# Side-chain changes in a minibinder against a polymerase beta nucleotidyltransferase domain-containing protein

The target is a polymerase beta nucleotidyltransferase domain-containing protein from unclassified Candidatus Omnitrophota, or possibly one domain of it.

Target sequence: MTNPYLVSTNHQKILNFFVLHPGASFFEREIARKSGLSPSSAHHVLVRLYRSGVINRKQNGRMYFYSIDKRNPYLKEFKVLANMLLIEPLVEKLKGLSHKIILFGSWADGSDNEDSDIDLFIVSSEKEKTLSVVNKFSYSAKLYNRKVQPIINAPEELLKKGKEERVFREQIEKGKVLWEREINDDIL

Starting binder sequence: SMEAAFSLVEDLRKELKQEVKDFKKEHKKLGKEGKKEARANMARKTILYLFFVAMILSQAKANS

Co-folded model of the target and the binder:
Amino acid sequence: MTNPYLVSTNHQKILNFFVLHPGASFFEREIARKSGLSPSSAHHVLVRLYRSGVINRKQNGRMYFYSIDKRNPYLKEFKVLANMLLIEPLVEKLKGLSHKIILFGSWADGSDNEDSDIDLFIVSSEKEKTLSVVNKFSYSAKLYNRKVQPIINAPEELLKKGKEERVFREQIEKGKVLWEREINDDIL
Amino acid sequence: SMEAAFSLVEDLRKELKQEVKDFKKEHKKLGKEGKKEARANMARKTILYLFFVAMILSQAKANS
Repeated sequence: MTNPYLVSTNHQKILNFFVLHPGASFFEREIARKSGLSPSSAHHVLVRLYRSGVINRKQNGRMYFYSIDKRNPYLKEFKVLANMLLIEPLVEKLKGLSHKIILFGSWADGSDNEDSDIDLFIVSSEKEKTLSVVNKFSYSAKLYNRKVQPIINAPEELLKKGKEERVFREQIEKGKVLWEREINDDIL
Repeated sequence: SMEAAFSLVEDLRKELKQEVKDFKKEHKKLGKEGKKEARANMARKTILYLFFVAMILSQAKANS
């Protein structure tokens, strides 16, 4: 469930669990199971995080429930950063094939959940090769077995002004530009 | 408390330090391309560590 690829310590595993479930409350045993930790290791981390003020704790009967405050303004920024770092190896493979790579949708704004696809907009004249590279990463363990859903446009396709997808274009414009090739730029 | 948060951050620092030591030992066994990828990945882990620290301190500060 967690991403041992980038998140390797017990404190980080439990913090990452809460980042993926903001505002939800969980029993200690459930957190341990979903974070891949022993009950004693999870208990130690949860008490440390609670005493530091990072997470909240409420008693319900003989058990404690833990949650992270979803109003923390850094929570979504952390999710976005982690998402961008996870996709970075794919971006590196795509740089030679593309002019621009944009992450958009829930992974770009930090609203992703465990069922979310990874949405990429890719400007490329090499559609077949680009798709082949994307398919090698789609459903990989490095990406939590998530589907990478590419939209691949050639540069000339960007010149079309359609009445069609104004909402879609706005989503792309709000996305995160992960890579952009320098073309005819006098500023440099 | 902020004091408990600083103690937690120190423990995370020690964990990262150990991970860097382990990385230095293990990456030497890799080929040229594997070394490049392992270094890039260690850099990504280090960046995430910094953001974990920032999240811890910001959350603790809000609750102090």

All structures and binding effects here were computed, and only experiments could confirm them.

1. The starting design was the first template, and its first variant combined Asn41→His and Gln59→Glu in the binder's second helix. Asn41 had rested against target Tyr5, while Gln59 had touched target Val54 and Asn72, hydrogen bonding to Asn72 and the Val54 backbone. The pair was predicted to diminish binding and was dropped. No reliable bound structure emerged. A negative charge beside the nonpolar Val54 may have been costly, though His41 could also have been responsible.

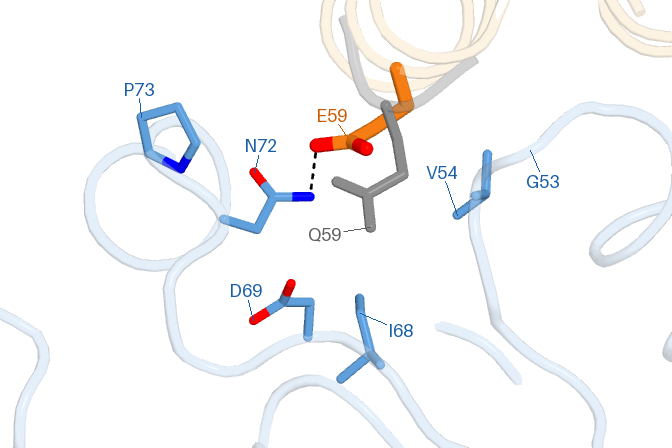
Gln59→Glu near target Val54 and Asn72, with the old side chain gray, the new one orange and target residues blue. In every panel, a dashed line is a polar contact in that particular model; the text follows the consensus of the predictions, so the two can differ.

2. Leu12→Glu and Met55→Glu replaced one residue in each binder helix. Leu12 had leaned on target His11, and Met55 on target Leu15 and Val19. This variant was expected to be a much weaker binder, so the template stayed. Its placement on the target was uncertain. Burying a carboxylate means stripping away its water, a plausible penalty at either position.

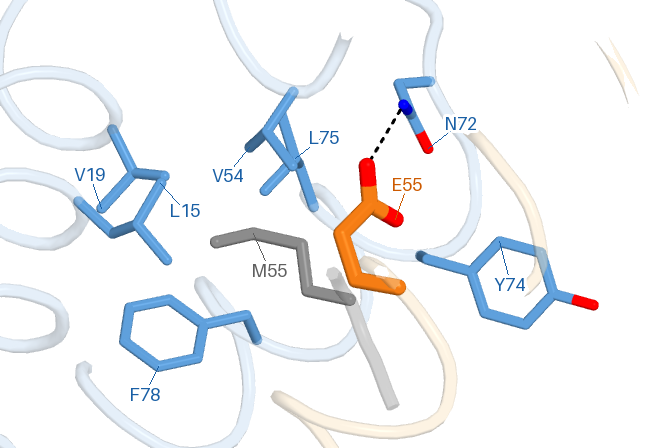
Met55→Glu among target residues including Leu15, Val19, Tyr74 and Phe78.

3. Ser7→Glu changed a serine in the binder's first helix that had hydrogen bonded to target Arg48. It was predicted to be tolerated, with no clear gain, and was not kept. Glu7 only grazed Arg48, while binder Met55 picked up target Phe78. Opposite charges near each other do not necessarily form a steady salt bridge, which may explain the lack of effect.

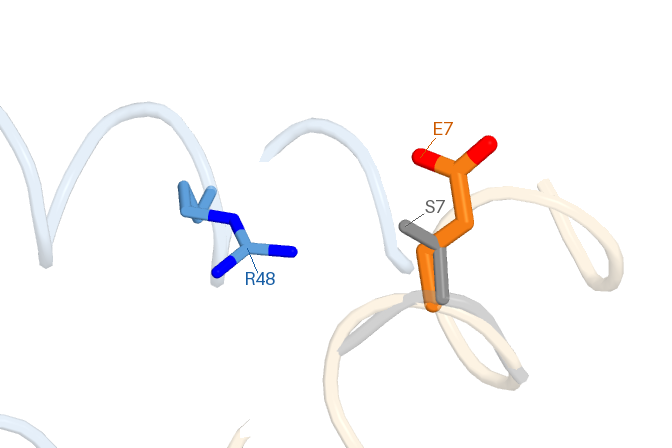
Ser7→Glu beside target Arg48.

4. Leu8→Phe came with Lys45→Asn. In the template, Leu8 had contacted target His11 and Lys45 had lain against target Leu6. Together the changes were predicted to be damaging and were discarded. The modelled complex was too uncertain to show new contacts. The rigid ring may have fitted poorly, or the short asparagine may have lacked the packing surface that lysine's hydrocarbon stem provides.

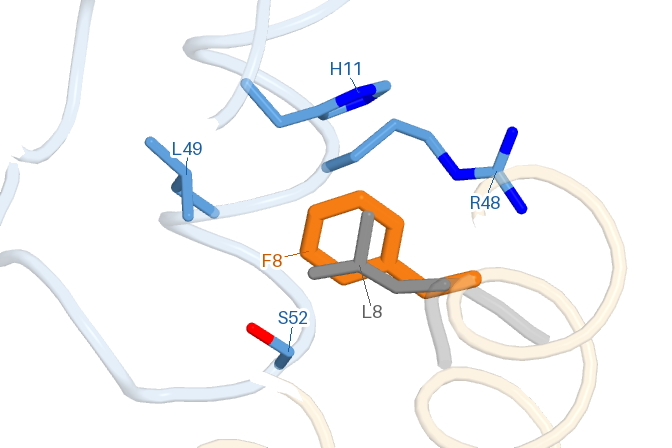
Leu8→Phe with target His11, Arg48, Leu49 and Ser52.

5. Leu8→Ala and Ile56→Asn altered the binder leucine next to target His11 and an isoleucine that had sat against target Leu15 and Val54. They were predicted to diminish binding sharply, and neither was retained. No dependable binding position was found. Both changes removed nonpolar surface, so poorer hydrophobic packing was a reasonable explanation, although their shares could not be separated.

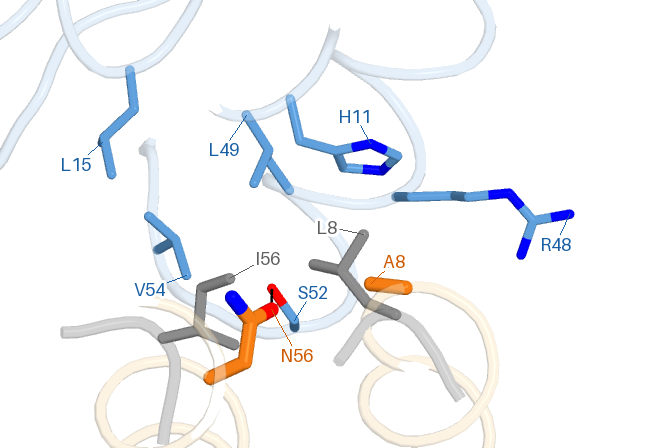
Leu8→Ala and Ile56→Asn with target residues including His11, Leu15, Leu49 and Val54.

6. Glu37→Gln and Arg44→Glu both lay in the binder's second helix. Glu37 had only brushed target Pro89, whereas Arg44 had stretched across target Leu6, Leu85, Glu88 and Pro89 and formed a salt bridge with Glu88. The result was expected to be a far weaker binder and was set aside. Its contacts could not be assigned with confidence. Charge reversal opposite Glu88 was the natural suspect, but it was not tested alone.

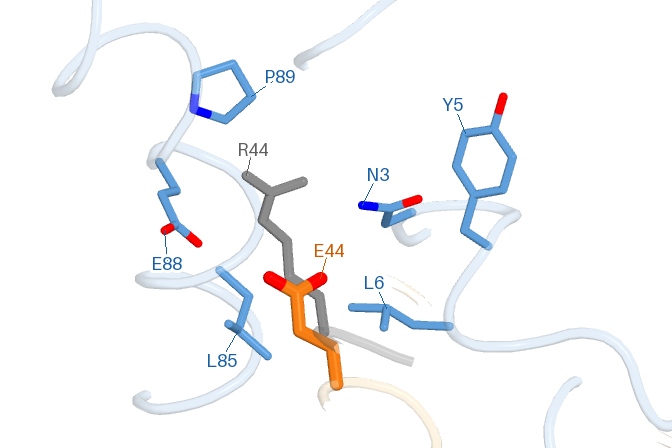
Arg44→Glu near target Leu6, Leu85, Glu88 and Pro89.

7. Lys45→Gln and Phe51→Ile replaced the binder lysine beside target Leu6 and a ring that had pressed against target Phe78 and Leu81. The combination was predicted to diminish binding, leaving the template as it was. Without a trustworthy complex, the cause remained open. Glutamine removed a charge, and isoleucine put a branch close to the helix backbone, so either could have disturbed the fit.

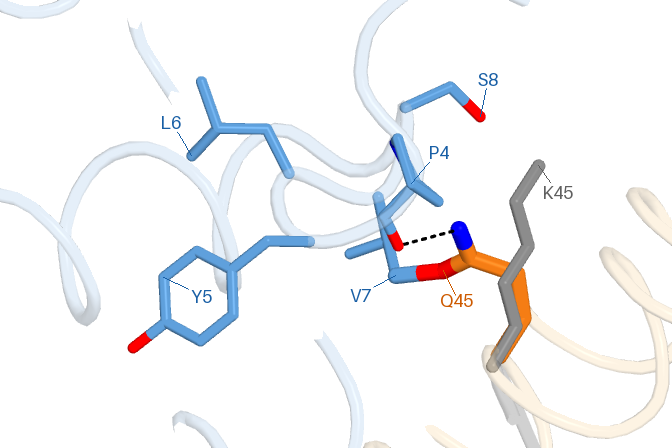
Lys45→Gln beside the target stretch from Pro4 to Ser8.

8. Asn41→His was paired with Phe52→Met. Binder Asn41 had touched target Tyr5, and binder Phe52 had nestled among target Val7, Gln12, Leu15 and Phe78. This pair was predicted to be damaging and was not adopted. The binder could not be placed reliably. Histidine at position 41 was shared with variant 1, which raised suspicion of it, but each time it had a companion change.

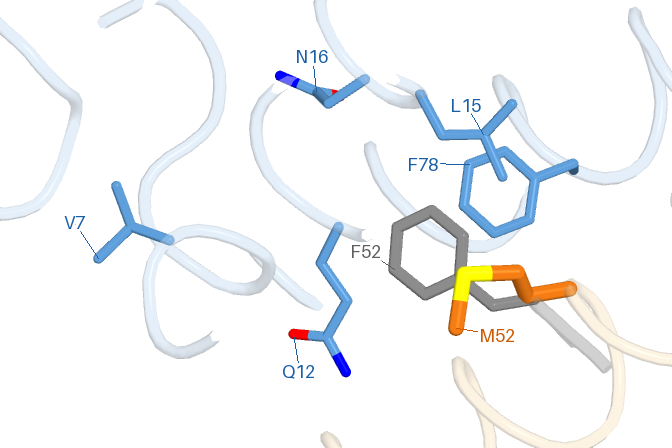
Phe52→Met with target Val7, Gln12, Leu15, Asn16 and Phe78.

9. Leu16→Phe and Phe51→Gly added a ring to the binder's first helix and took one from its second. Leu16 had made no consistent target contact, while Phe51 had met target Phe78 and Leu81. The changes were predicted to boost binding greatly, and this variant became the template. Phe16 reached target Val7, and Gly51 scarcely met Phe78 or Leu81. Binder Glu19 traded its hydrogen bond to target Ser8 for contact with Val7. Binder Arg44 and Leu48 gained target Tyr5, though Arg44 stopped packing against target Glu88 and Pro89. Removing bulk may have let the helices settle differently, the new ring may have anchored the target loop, or both.

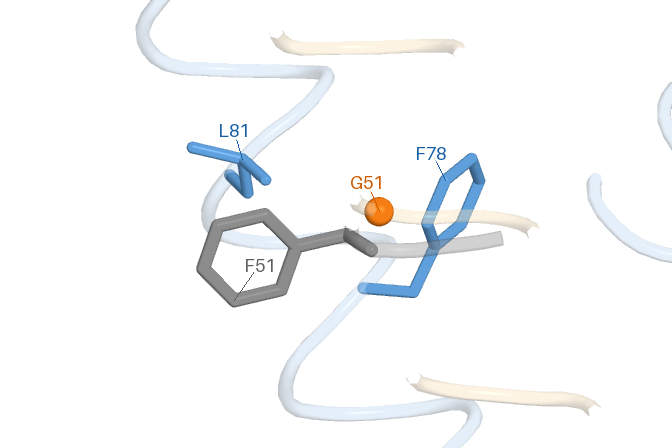
Phe51→Gly opposite target Phe78 and Leu81.

10. Ala60→Gly removed a binder methyl group that had lightly touched target Ser52. The variant was expected to be a weaker binder than the new template, so alanine stayed. Gly60 remained marginally in contact with Ser52. Binder Gln59 gained target Val54, but both it and binder Ala62 lost target Tyr74. Glycine makes a backbone more flexible and may have loosened this end of the helix.

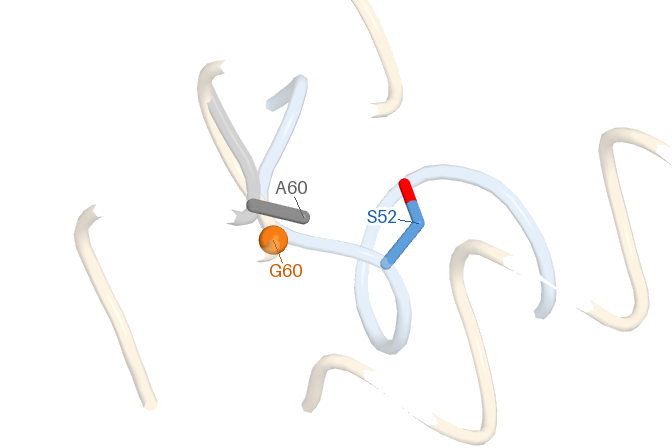
Ala60→Gly next to target Ser52.

11. Glu15→Met replaced a binder glutamate that had lain against target Thr9 and hydrogen bonded to both Thr9 and His11. The change was predicted to be damaging and was dropped. Methionine still touched Thr9 but made neither hydrogen bond, the likeliest reason for the loss. Farther away, binder Met55, Gln59 and Ala62 came off target Tyr74, while binder Ile56 gained target Leu15 and Gln59 gained target Asn72.

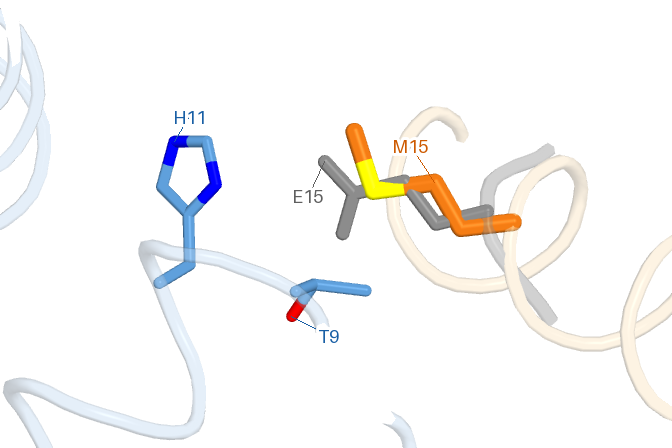
Glu15→Met beside target Thr9 and His11.

12. Ser7→Glu was combined with Ser58→Ala. Binder Ser7 had hydrogen bonded to target Arg48 through both side chain and backbone, and Ser58 had rested on target Tyr74. The pair was predicted to be advantageous, and both entered the template. Glu7 kept the backbone bond, and Ala58 stayed on Tyr74. Binder Asp11 and Glu15 gained contact with target His11, with Glu15 also bonding to its backbone, while some packing on target Val7 and Tyr5 disappeared. Alanine suits both a helix and an aromatic neighbour, and Glu7 alone had been neutral. That hinted at Ala58, but the template had changed since variant 3.

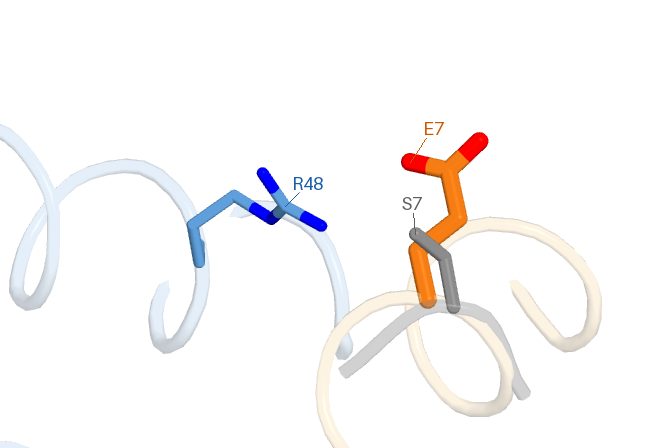
Ser7→Glu with target Arg48.

13. Leu12→Val shortened a binder side chain that had leaned on target His11. Expected to be a stronger binder, this variant took over as the template. Valine kept the His11 contact. Binder Glu15 now touched target Asn10 and hydrogen bonded to its backbone, giving up its bond to Thr9, and binder Glu37 formed a salt bridge with target Lys142. Binder Glu7 lost its backbone bond to target Arg48, and binder Ile56 left target Val54. The smaller side chain may have let the first helix sit more snugly around Asn10 and His11.

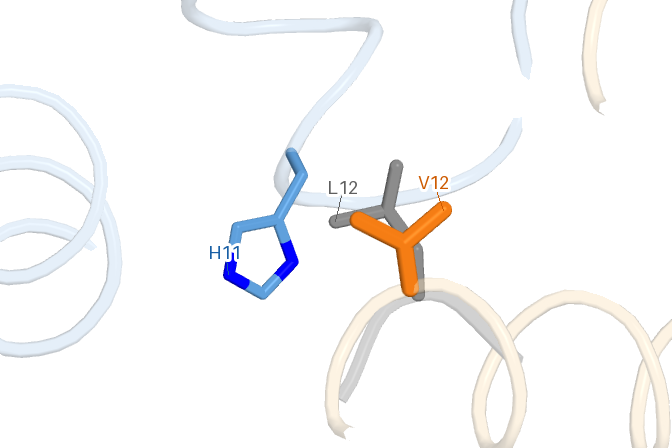
Leu12→Val against target His11.

14. Glu15→Ile and Asn41→Trp exchanged two polar binder residues for hydrophobic ones. Glu15 had contacted target Thr9, Asn10 and His11, hydrogen bonding to the backbone of the latter two and to the His11 ring. Asn41 had touched target Tyr5. The changes were predicted to be severely damaging and were discarded. Ile15 retained only Thr9, Trp41 stayed on Tyr5, and the salt bridge to target Lys142 vanished. New hydrogen bonds to target Leu6 and Asn72 apparently did not compensate. As in variant 11, losing the glutamate's bonds probably mattered, though the bulky tryptophan may have contributed.

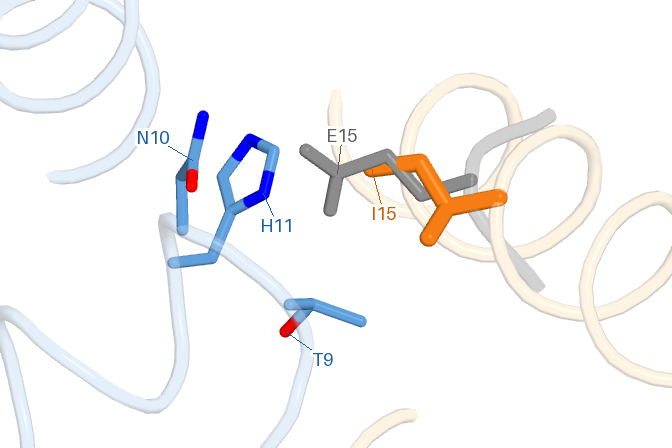
Glu15→Ile with target Thr9, Asn10 and His11.

15. Phe52→Leu came with Ala60→Gly. Binder Phe52 had spanned target His11, Gln12, Leu15 and Phe78, while Ala60 had just reached target Ser52. The pair was predicted to be tolerated without benefit, and the template stood. Leu52 kept only Phe78, and Gly60 still grazed Ser52. Contacts shifted along the first helix, where binder Glu7 swapped a salt bridge to target Arg48 for a backbone hydrogen bond and Glu15 regained its bond to target Thr9. These shifts did not clearly explain why Gly60, unfavorable in variant 10, was accommodated here.

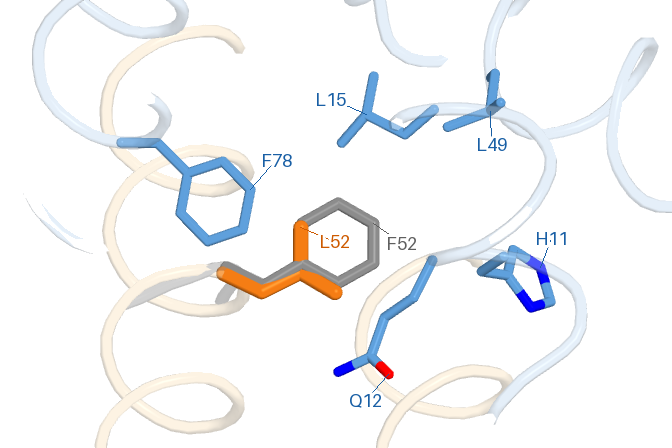
Phe52→Leu among target His11, Gln12, Leu15, Leu49 and Phe78.

16. Asp22→Glu and Phe52→Met changed a binder aspartate with no lasting target contact and the same phenylalanine. Predicted binding was essentially unchanged, so neither was carried forward. Glu22 also found no steady partner, while Met52 preserved the contacts with target His11, Gln12, Leu15 and Phe78. A flexible nonpolar side chain seemed able to stand in for the ring, at least in this template.

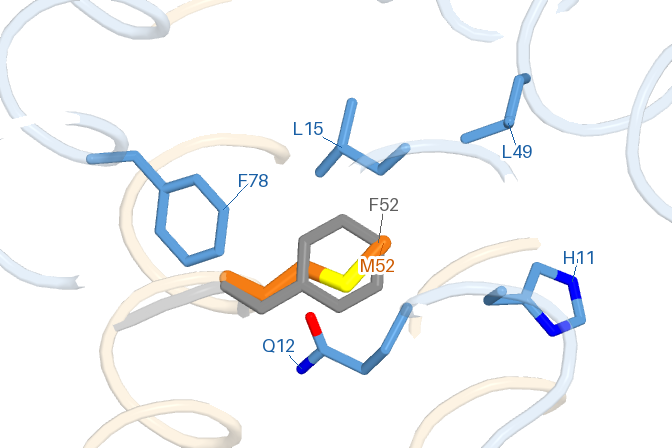
Phe52→Met with target His11, Gln12, Leu15, Leu49 and Phe78.

17. Gly51→Ala was joined by Gln59→Ile. Binder Gly51 had hardly reached target Phe78 and Leu81. Gln59 had lain against target Gly53, Val54 and Tyr74 and hydrogen bonded to the backbone of target Ser52. These changes were predicted to be tolerated but no better, and the template was retained. Ala51 contacted Phe78, while binder Ile47 lost Leu81. Ile59 kept the glutamine's packing partners without the hydrogen bond, suggesting that packing was enough there, unless the two changes offset each other.

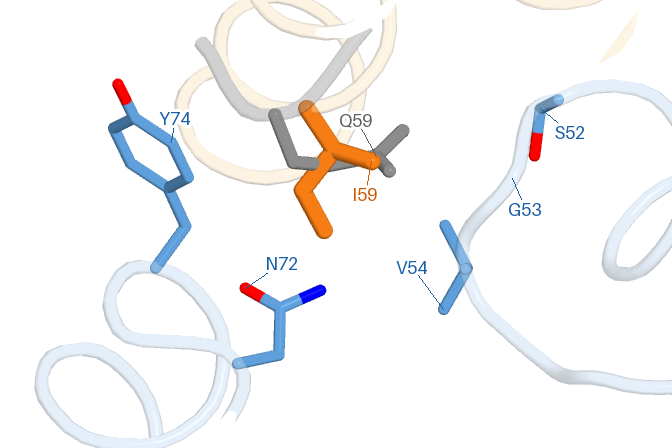
Gln59→Ile near target Ser52, Gly53, Val54, Asn72 and Tyr74.

The best design overall was variant 13, which carried Ser7→Glu, Leu12→Val, Leu16→Phe, Phe51→Gly and Ser58→Ala. It was expected to be a far stronger binder than the start, and its interface was modelled with confidence.

Final binder sequence: SMEAAFELVEDVRKEFKQEVKDFKKEHKKLGKEGKKEARANMARKTILYLGFVAMILAQAKANS

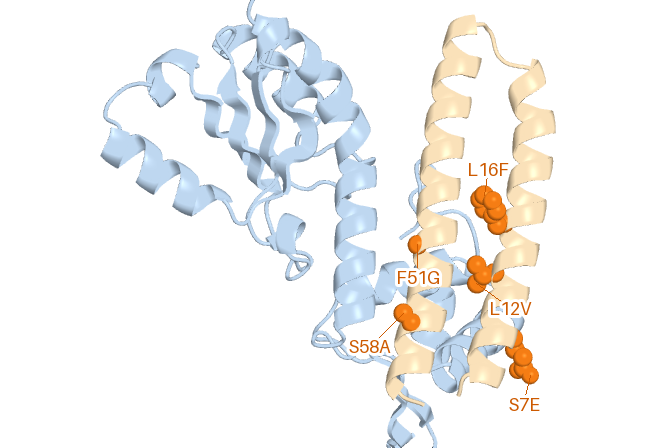
The whole final complex, with the target pale blue, the binder pale orange and side chains that differ from the start as orange spheres.

For this target, the predictions favored a first helix that combined modest hydrophobic residues with well-placed acids. Binder Leu8 and Val12 met target His11, with valine preferred over leucine at position 12. Binder Glu15 hydrogen bonded to target Asn10 and His11 and was the best-supported polar requirement. Binder Glu7 and Asp11 paired with target Arg48, although serine had served about equally well at position 7 in the starting design.

On the second helix, the favored design laid Ile47, Leu48, Phe52 and Met55 over the target's nonpolar surface around Phe78, Leu81 and Leu85. At one end, binder Arg44 and Glu37 complemented target Glu88 and Lys142. At the other, binder Ala58, Gln59 and Ala62 covered target Tyr74. A very small residue at binder position 51 was favored together with Phe16. Within paired changes, position 52 accepted leucine or methionine, and position 59 accepted isoleucine.

The predictions argued against a hydrophobic replacement for binder Glu15 and against introducing Gly60 alone. Less certainly, because the changes came in pairs, they also disfavored reversing the charge of Arg44, putting acids at binder positions 12, 55 or 59, removing nonpolar surface at 8 and 56, enlarging Asn41 and replacing Lys45.